Editing a minibinder against a DUF4411 family protein

The starting design was a 90-residue minibinder that laid a three-stranded sheet across a mostly helical face of its target, a DUF4411 family protein from Actinomycetes.

Target sequence: MYLIDANAFIEASRHYYSFNLAPRYWSWLYEQSVAGTVGSIKAVYDEIADGDDDLSAWVRDNTPEEFWLEEDDDSVAAIIDLATWATGPTRQFTQAAIDEFMASADLRLVAQARALGATVITREVPNAESKKRVKLPDAAAAVGVSCVQPFQAYERLGLRFA

Starting design: SEEDFEDYRFYEIYKSPKYVILAFVVEEGERVPLFARVTKEKGRELIEKYRELEKLKKKGGKGKEKYRELYKELLEVFREYNPKYEFRLR

Modelled complex:
């Protein structure tokens, strides 16, 4: 199972798979949502669905409720581990970076992925030297969660445009 | 002065239909995160206490004794929860 991050959704609609030019991506993503192979979390939905653009409309109208996972008791330990890691001495993140991460959908997404044994789909790349921003793949690695780039995940899942 | 007020951060790091997880991160030579998993009602109470703590901090002088009492109260609530992932709803 794969969990897609908010930025990967936004970039898909804005830059790579516009609804007019690549409708197959969105119908394919719907198929994955019904099959339970790709999902995301409620916090990502909340970040996206309140807008006025085509992506916001699509997530409101075209995703089953089961696509948007709600965190359960199994994710609590991961949430605490991530918050402890971000505030701890190892990476020495700036206070602004910690504040942003603690409020982010990224923290909750990585925690849910750990609870499910899922892989996170993200375009972010790790950066062990980053102190001004908590990178999602660095947080994922800290709790043993795998990340994959969107093109690699979509290829593995059989996305084809023909 | 600044030495009369602790350096801390307070976060709501998780929210579900039933409960919230709050983090109270205090400075004791290093950052020490304390966590509370509580009902949403208790969570609103703790957030309100944090907001009052911030107001007292801004007042300074006359608010100092009440600030210290509230800070100790808030810290004791978070310490009642096991900081190593054992949580109880309150």
């Amino acid at each position: 199972m794969y969990l897609i991050d908010a930025n990967a959704f936004i970039e898909a609609s804005r830059h790579y798979y516009s609804f007019n030019l690549a409708p197959r991506y969105w119908s394919w993503l719907y198929e994955q949502s019904v099959a339970g192979t790709v999902g995301s979390i409620k916090a990502v939905y909340d970040e996206i669905a309140d807008g006025d653009d085509d992506l916001s409309a699509w997530v409101r109208d075209n995703t089953p409720e089961e696509f948007w996972l709600e965190e359960d008791d199994d994710s609590v330990a991961a949430i605490i581990d991530l918050a402890t890691w971000a505030t701890g001495p190892t990476r020495q993140f700036t206070q602004a970076a910690i504040d942003e991460f603690m409020a982010s959908a990224d923290l909750r997404l990585v925690a849910q992925a750990r609870a499910l044994g899922a892989t996170v789909i993200t375009r972010e790349v790790p950066n062990a030297e980053s102190k001004k921003r908590v990178k999602l793949p660095d947080a994922a690695a800290a709790v043993g969660v795998s990340c994959v780039q969107p093109f690699q995940a979509y290829e593995r899942l059989g996305l084809r445009f023909a | 002065s600044e030495e009369d007020f602790e350096d801390y951060r307070f976060y709501e790091i998780y929210k579900s239909p039933k409960y919230v997880i709050l983090a109270f991160v205090v400075e004791e030579g290093e950052r020490v995160p304390l966590f509370a998993r509580v009902t949403k009602e208790k969570g609103r109470e703790l957030i309100e206490k944090y907001r009052e703590l911030e107001k007292l901090k801004k007042k300074g002088g006359k608010g100092k004794e009440k600030y210290r009492e509230l800070y100790k109260e808030l810290l004791e609530v978070f310490r009642e929860y096991n900081p190593k992932y054992e949580f109880r709803l309150r």

All structures and binding effects here came from a predictive model, not from experiments.

In the middle of the interface, binder I13, Y14, I21 and F35 covered a hydrophobic patch formed by target V76, I79, I80 and A83. On one side, binder Y11 hydrogen bonded to target Q95 and D99. On the other, binder Y19 and R37 engaged target D73. Backbone hydrogen bonds also linked binder E12 and I13 with target R108. Every edit below was made in the binder and compared with the baseline, meaning the best design up to that point.

The R37K variant was predicted to bind more avidly than the starting design. The arginine, on the third strand, had formed a salt bridge with target D73, whereas the lysine made no lasting contact. Binder Y14 also lost its hydrogen bond to the backbone of target E71. Those losses alone did not explain the gain, though Y14 now bonded to target D73, so removing the arginine may have made room for it. R37K became part of the baseline.

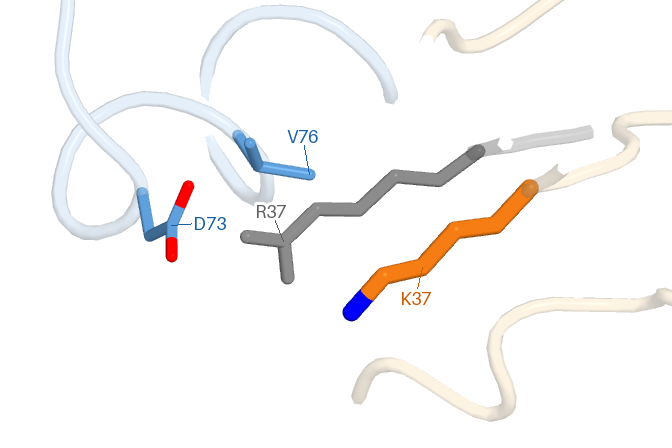
R37K beside target D73 and V76, with the old side chain in gray, the new one in orange and target residues in blue. Each close-up shows one of several predicted models, with close polar atoms joined by dashes; the discussion ignores those that don't recur across predictions.

Our model estimated that P33V greatly diminished binding. The proline on the third strand had rested against target T84, while the valine only grazed target T87. Valine usually suits a strand, but the compact proline ring apparently fitted this spot better, and it was kept.

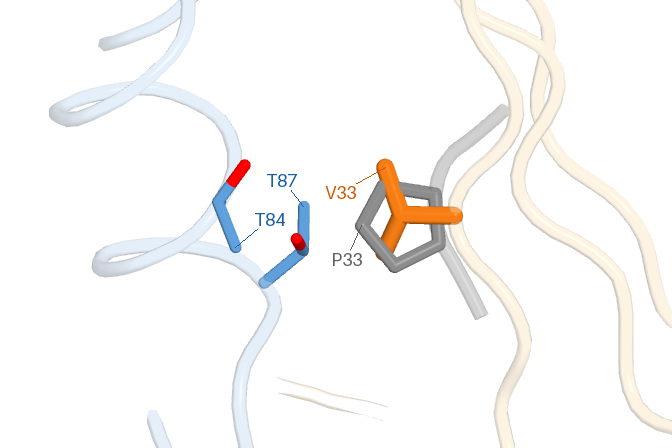
P33V with target T84 and T87.

Introduced into the baseline, Y19R produced a large predicted loss in binding. This loop tyrosine had both hydrogen bonded to target D73 and lain against it. Arginine replaced that with a salt bridge, which suggested that an opposite charge could not make up for a well-seated ring. The edit was dropped.

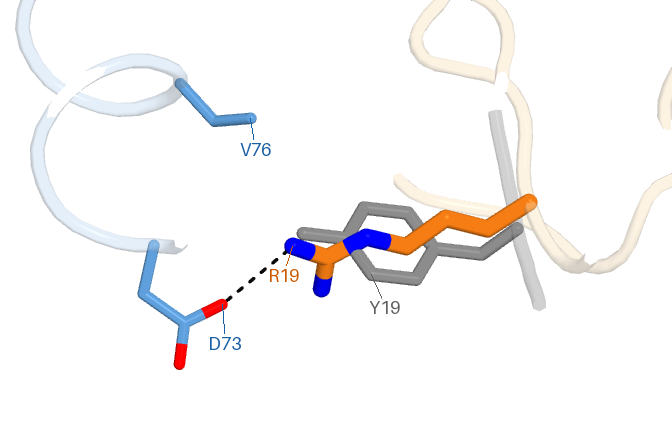
Y19R near target D73 and V76.

Once Y11Q was in the sequence, computed affinity was lower. On the first strand, the tyrosine had hydrogen bonded to target Q95 and D99 while leaning on D99 and M102. Glutamine retained the packing but bonded only to the backbone of target D99, perhaps for lack of reach. Binder R31 and P33 gained contacts, but I13 and Y14 came off target I79, and binder I21 came off target V76. The tyrosine stayed.

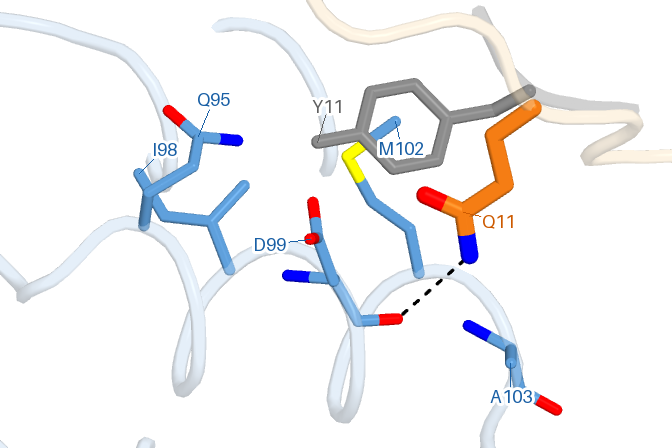
Y11Q among target Q95, I98, D99 and M102.

Against the target, Y11F made for a much worse binder in the model. Lacking the hydroxyl, the ring lost the hydrogen bonds to target Q95 and D99 and settled against I98 and M102. The binder shifted, with its I21 sliding from target V76 to I80 and its I13 leaving target I79. Taken with Y11Q, this implied that the position needed both the ring and its polar tip, so Y11 was retained.

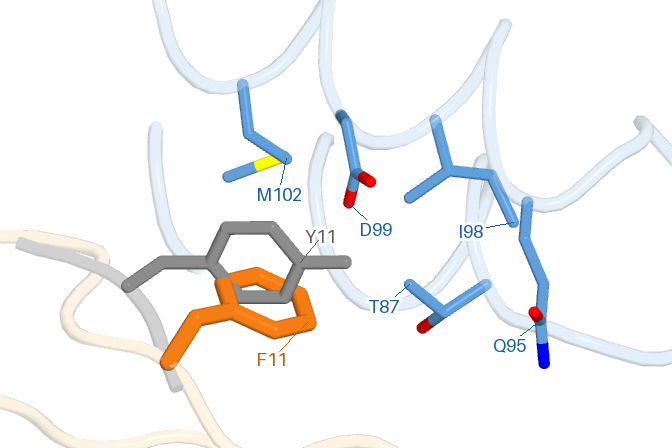
Y11F with target Q95, I98, D99 and M102.

The I21L variant was expected to bind less avidly than the baseline. Isoleucine on the second strand had touched target V76. Leucine reached both V76 and I79, and binder K37 picked up a salt bridge to target D73. The added contacts did not account for the loss, although a beta-branched side chain may have supported the strand better. The edit was set aside.

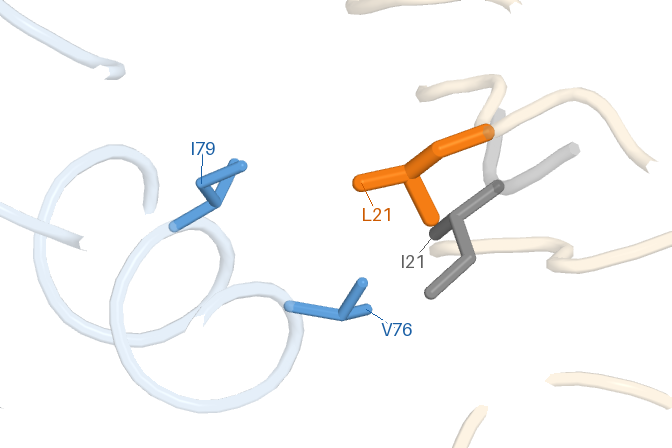
I21L next to target V76 and I79.

By our model's estimate, Y19L sharply diminished binding. The tyrosine had been bonded to and seated against target D73, but with leucine the binder could not be placed reliably, leaving no new contacts to interpret. A purely aliphatic side chain was plausibly a poor partner for that aspartate. The baseline kept Y19.

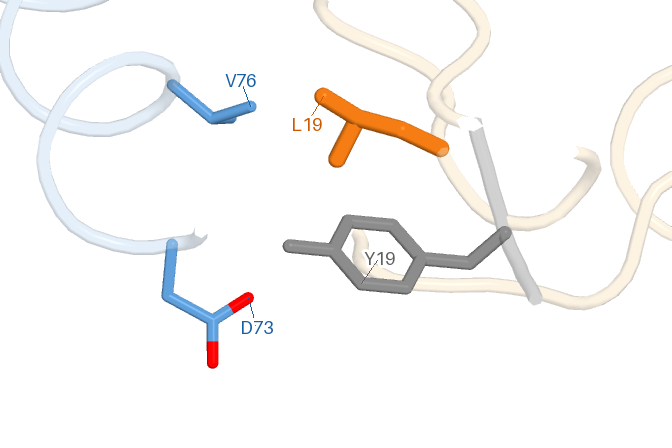
Y19L with target D73 and V76.

Added to the baseline, R90I produced a loss in predicted binding. Neither arginine nor isoleucine at the binder's C terminus held a contact with the target, so the interface offered no explanation. The edit was not kept.

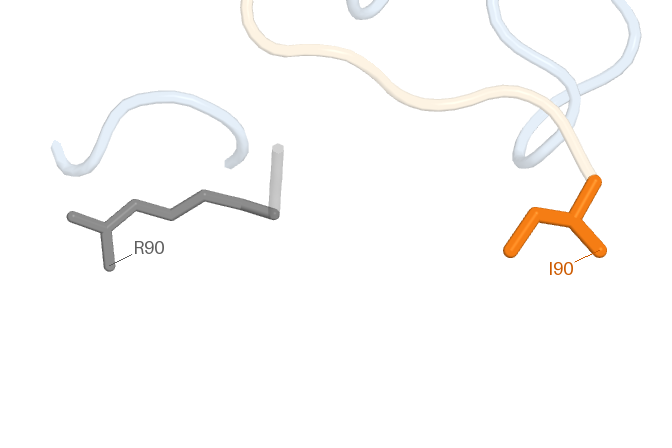
R90I, with the old binder laid onto the new pose and no target residue close enough to draw.

With Y14I in the sequence, modelled affinity was far lower. In the baseline, this first-strand tyrosine lay against target E71, D72, V76 and I79, and it hydrogen bonded to the backbone of D72 and D73 and to the D73 side chain. Isoleucine preserved only the contacts with target V76 and I79. Tyrosine seemed to suit the site because it spanned the hydrophobic patch and its acidic rim, and it stayed.

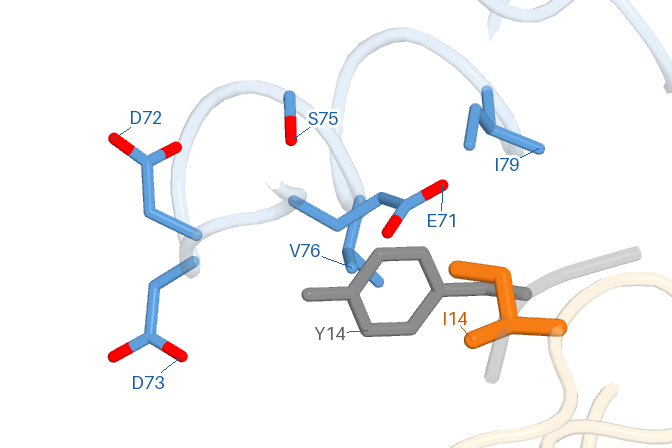
Y14I among target E71, D72, D73, V76 and I79.

R31Y made for a worse predicted binder. The arginine had stretched from the third strand along target T87 and I98, whereas tyrosine merely brushed T87. Binder R9 gained a hydrogen bond to target Q95, but binder I21 lost touch with target V76. A long, flexible chain probably followed this surface better than a rigid ring, and R31 remained.

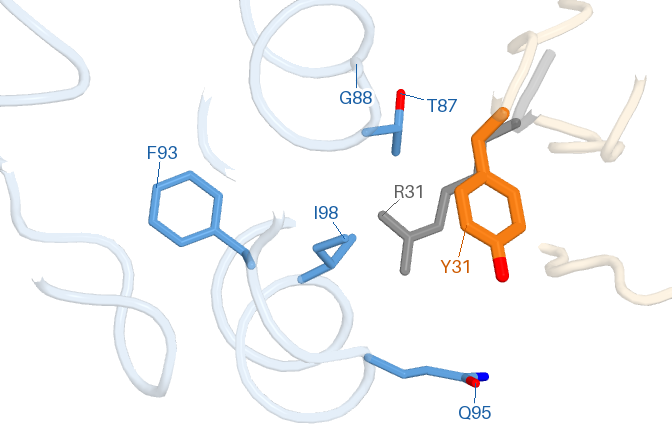
R31Y near target T87, F93, Q95 and I98.

The I21M variant was predicted to bind far less avidly than the baseline. Methionine kept the contact with target V76 and added I80, while binder Y14 bonded to the backbone of target E71 and binder K37 paired with target D73. As with leucine, extra contacts came with a poorer result, hinting that the shape of isoleucine mattered more than reach. The edit was discarded.

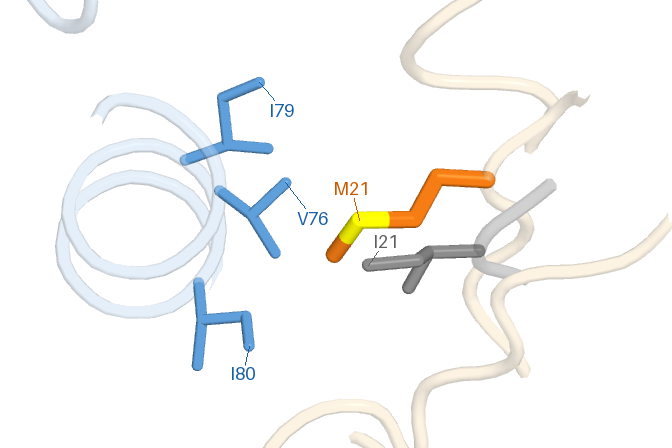
I21M with target V76, I79 and I80.

Our model estimated that A23I weakened binding. The second-strand alanine had only skimmed target M102. Isoleucine pressed against target A83, and the binder moved. Its I13 gained target I80, but its Y14, I21 and F35 lost target I79, V76 and A83, respectively. The larger side chain may have wedged its neighbours away from the helix, and the alanine was kept.

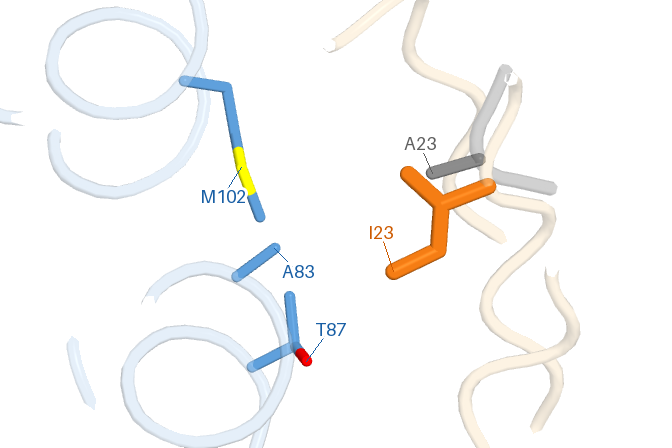
A23I beside target A83, T87 and M102.

Placed in the baseline, Y19F produced a loss in computed binding. Phenylalanine gave up the contacts with target D73 and lay against V76, while binder Y14 regained its bond to the backbone of target E71. The loss was milder than with arginine or leucine, suggesting that the ring did part of the job and the hydroxyl added to it. Y19 stayed.

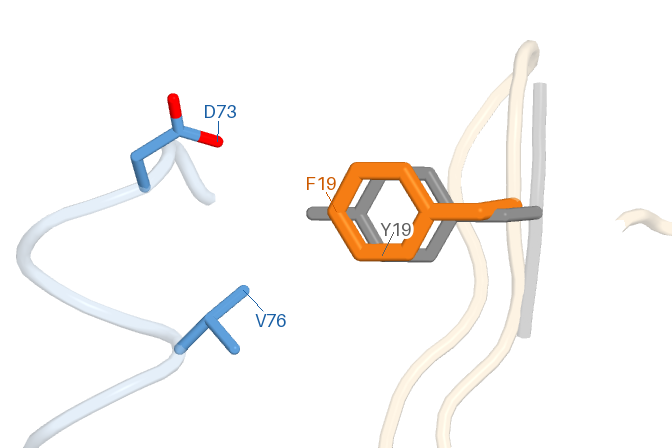
Y19F alongside target D73 and V76.

Once I13L was in the sequence, predicted affinity was higher. Like the isoleucine before it, this first-strand leucine sat against target I79 and kept the backbone hydrogen bond with target R108. The unchanged contacts did not explain the gain, though the different branching may have allowed a more comfortable fit. I13L joined R37K in the baseline.

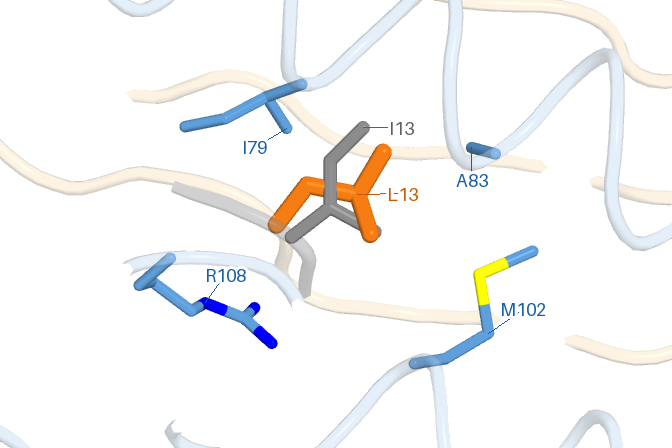
I13L among target I79, A83, M102 and R108.

Against the target, K66E made for an essentially unchanged binder in the model. Neither lysine nor glutamate at this site on the second helix engaged the target steadily, which was probably why reversing the charge mattered so little. It was not carried forward.

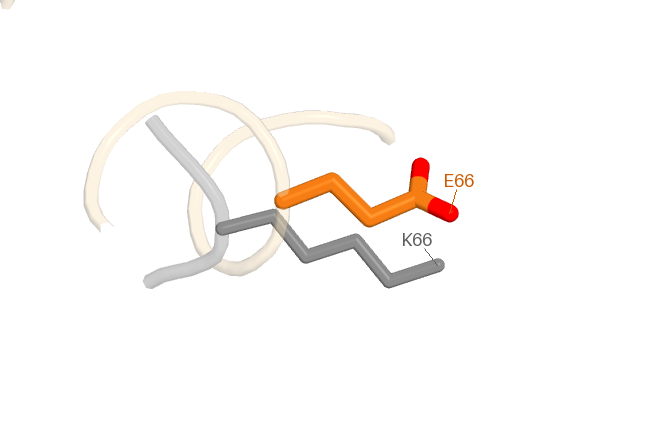
K66E, with no target residue near enough to show.

The R88Y variant was expected to bind about as well as the baseline. On the third helix, neither the arginine nor the tyrosine made a persistent target contact, so the new ring apparently had nothing to work with. The baseline was left alone.

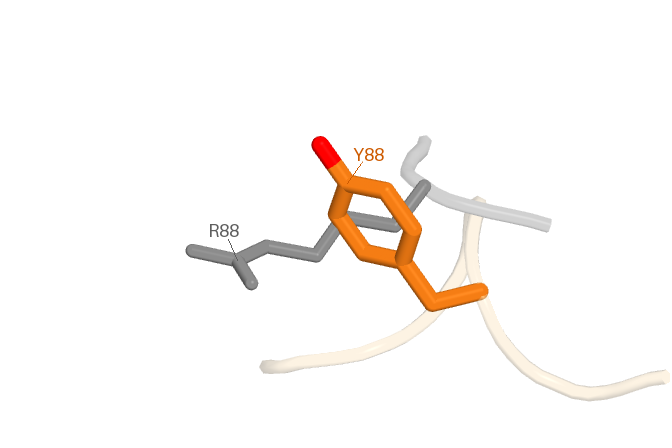
R88Y, with the old binder overlaid on the new pose and no target residue within drawing range.

Our model estimated that F35R severely diminished binding. The phenylalanine on the third strand had covered target I80 and A83, and with arginine no trustworthy bound arrangement emerged. Putting a charge against that nonpolar surface was the likely problem. The edit was rejected.

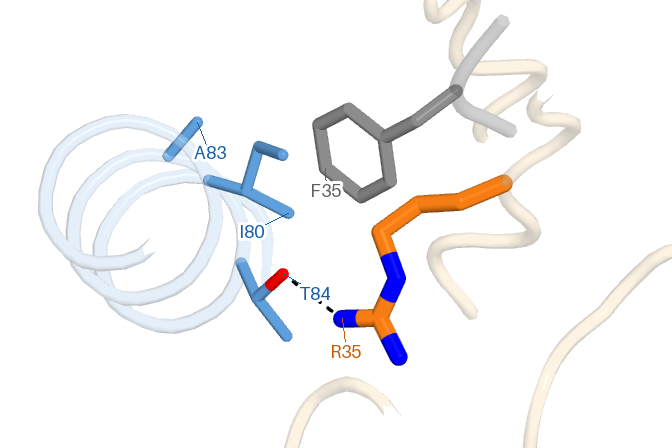
F35R with target I80, A83 and T84.

Introduced into the baseline, F35L produced a large drop in predicted binding. Leucine still touched target I80 but no longer reached A83. Binder L13 picked up target A83 and M102, and binder I21 picked up target I80. However, binder E12 lost its backbone bond with target R108, and binder Y14 lost its hold on target D72. Hydrophobic character alone seemed insufficient without the broad ring, so F35 stayed.

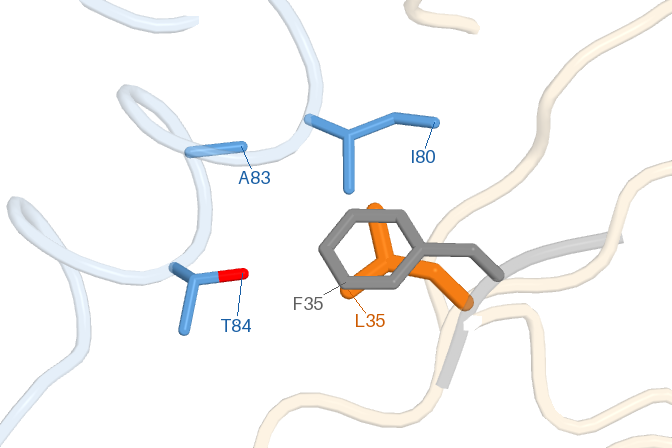
F35L beside target I80, A83 and T84.

The best design overall carried R37K and I13L. It was predicted to bind far better than the starting design, and its interface was modelled with confidence.

Final design: SEEDFEDYRFYELYKSPKYVILAFVVEEGERVPLFAKVTKEKGRELIEKYRELEKLKKKGGKGKEKYRELYKELLEVFREYNPKYEFRLR

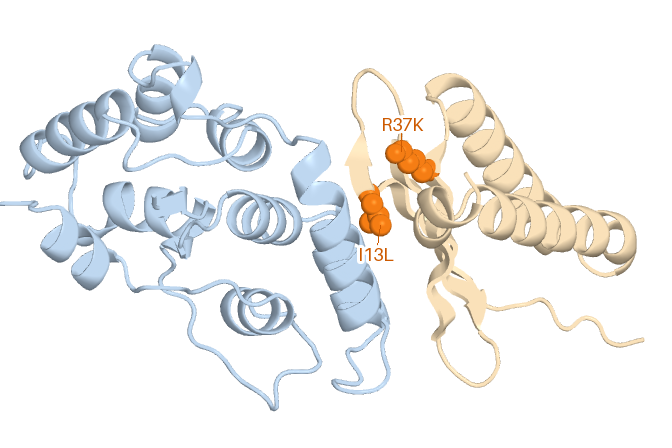
The whole final complex, with the target in pale blue, the binder in pale orange and the edited side chains L13 and K37 as orange spheres.

For this target, the predictions favored a closely fitted hydrophobic centre flanked by tyrosines. In the centre, that meant binder leucine at 13 against target I79, isoleucine at 21 against target V76 and phenylalanine at 35 over target I80 and A83, with a small alanine at 23. At the edges, they favored a ring with a hydrogen-bonding tip: binder Y11 for target Q95, D99 and M102, and binder Y14 and Y19 for the acidic region around target D73. Binder P33 suited target T84, and binder R31 lay along target T87 and I98, also bonding to Q95 and the F93 backbone in the final complex. The backbone hydrogen bonds with target R108 persisted, and lysine was preferred to arginine at binder position 37.

The predictions argued against replacing those tyrosines, adding bulk at 23, swapping the isoleucine at 21 for leucine or methionine, or putting a smaller or charged residue at 35. Edits away from the interface brought no predicted benefit. Nor was a salt bridge to target D73 worth pursuing for its own sake, since the favored designs met that aspartate with tyrosine hydrogen bonds.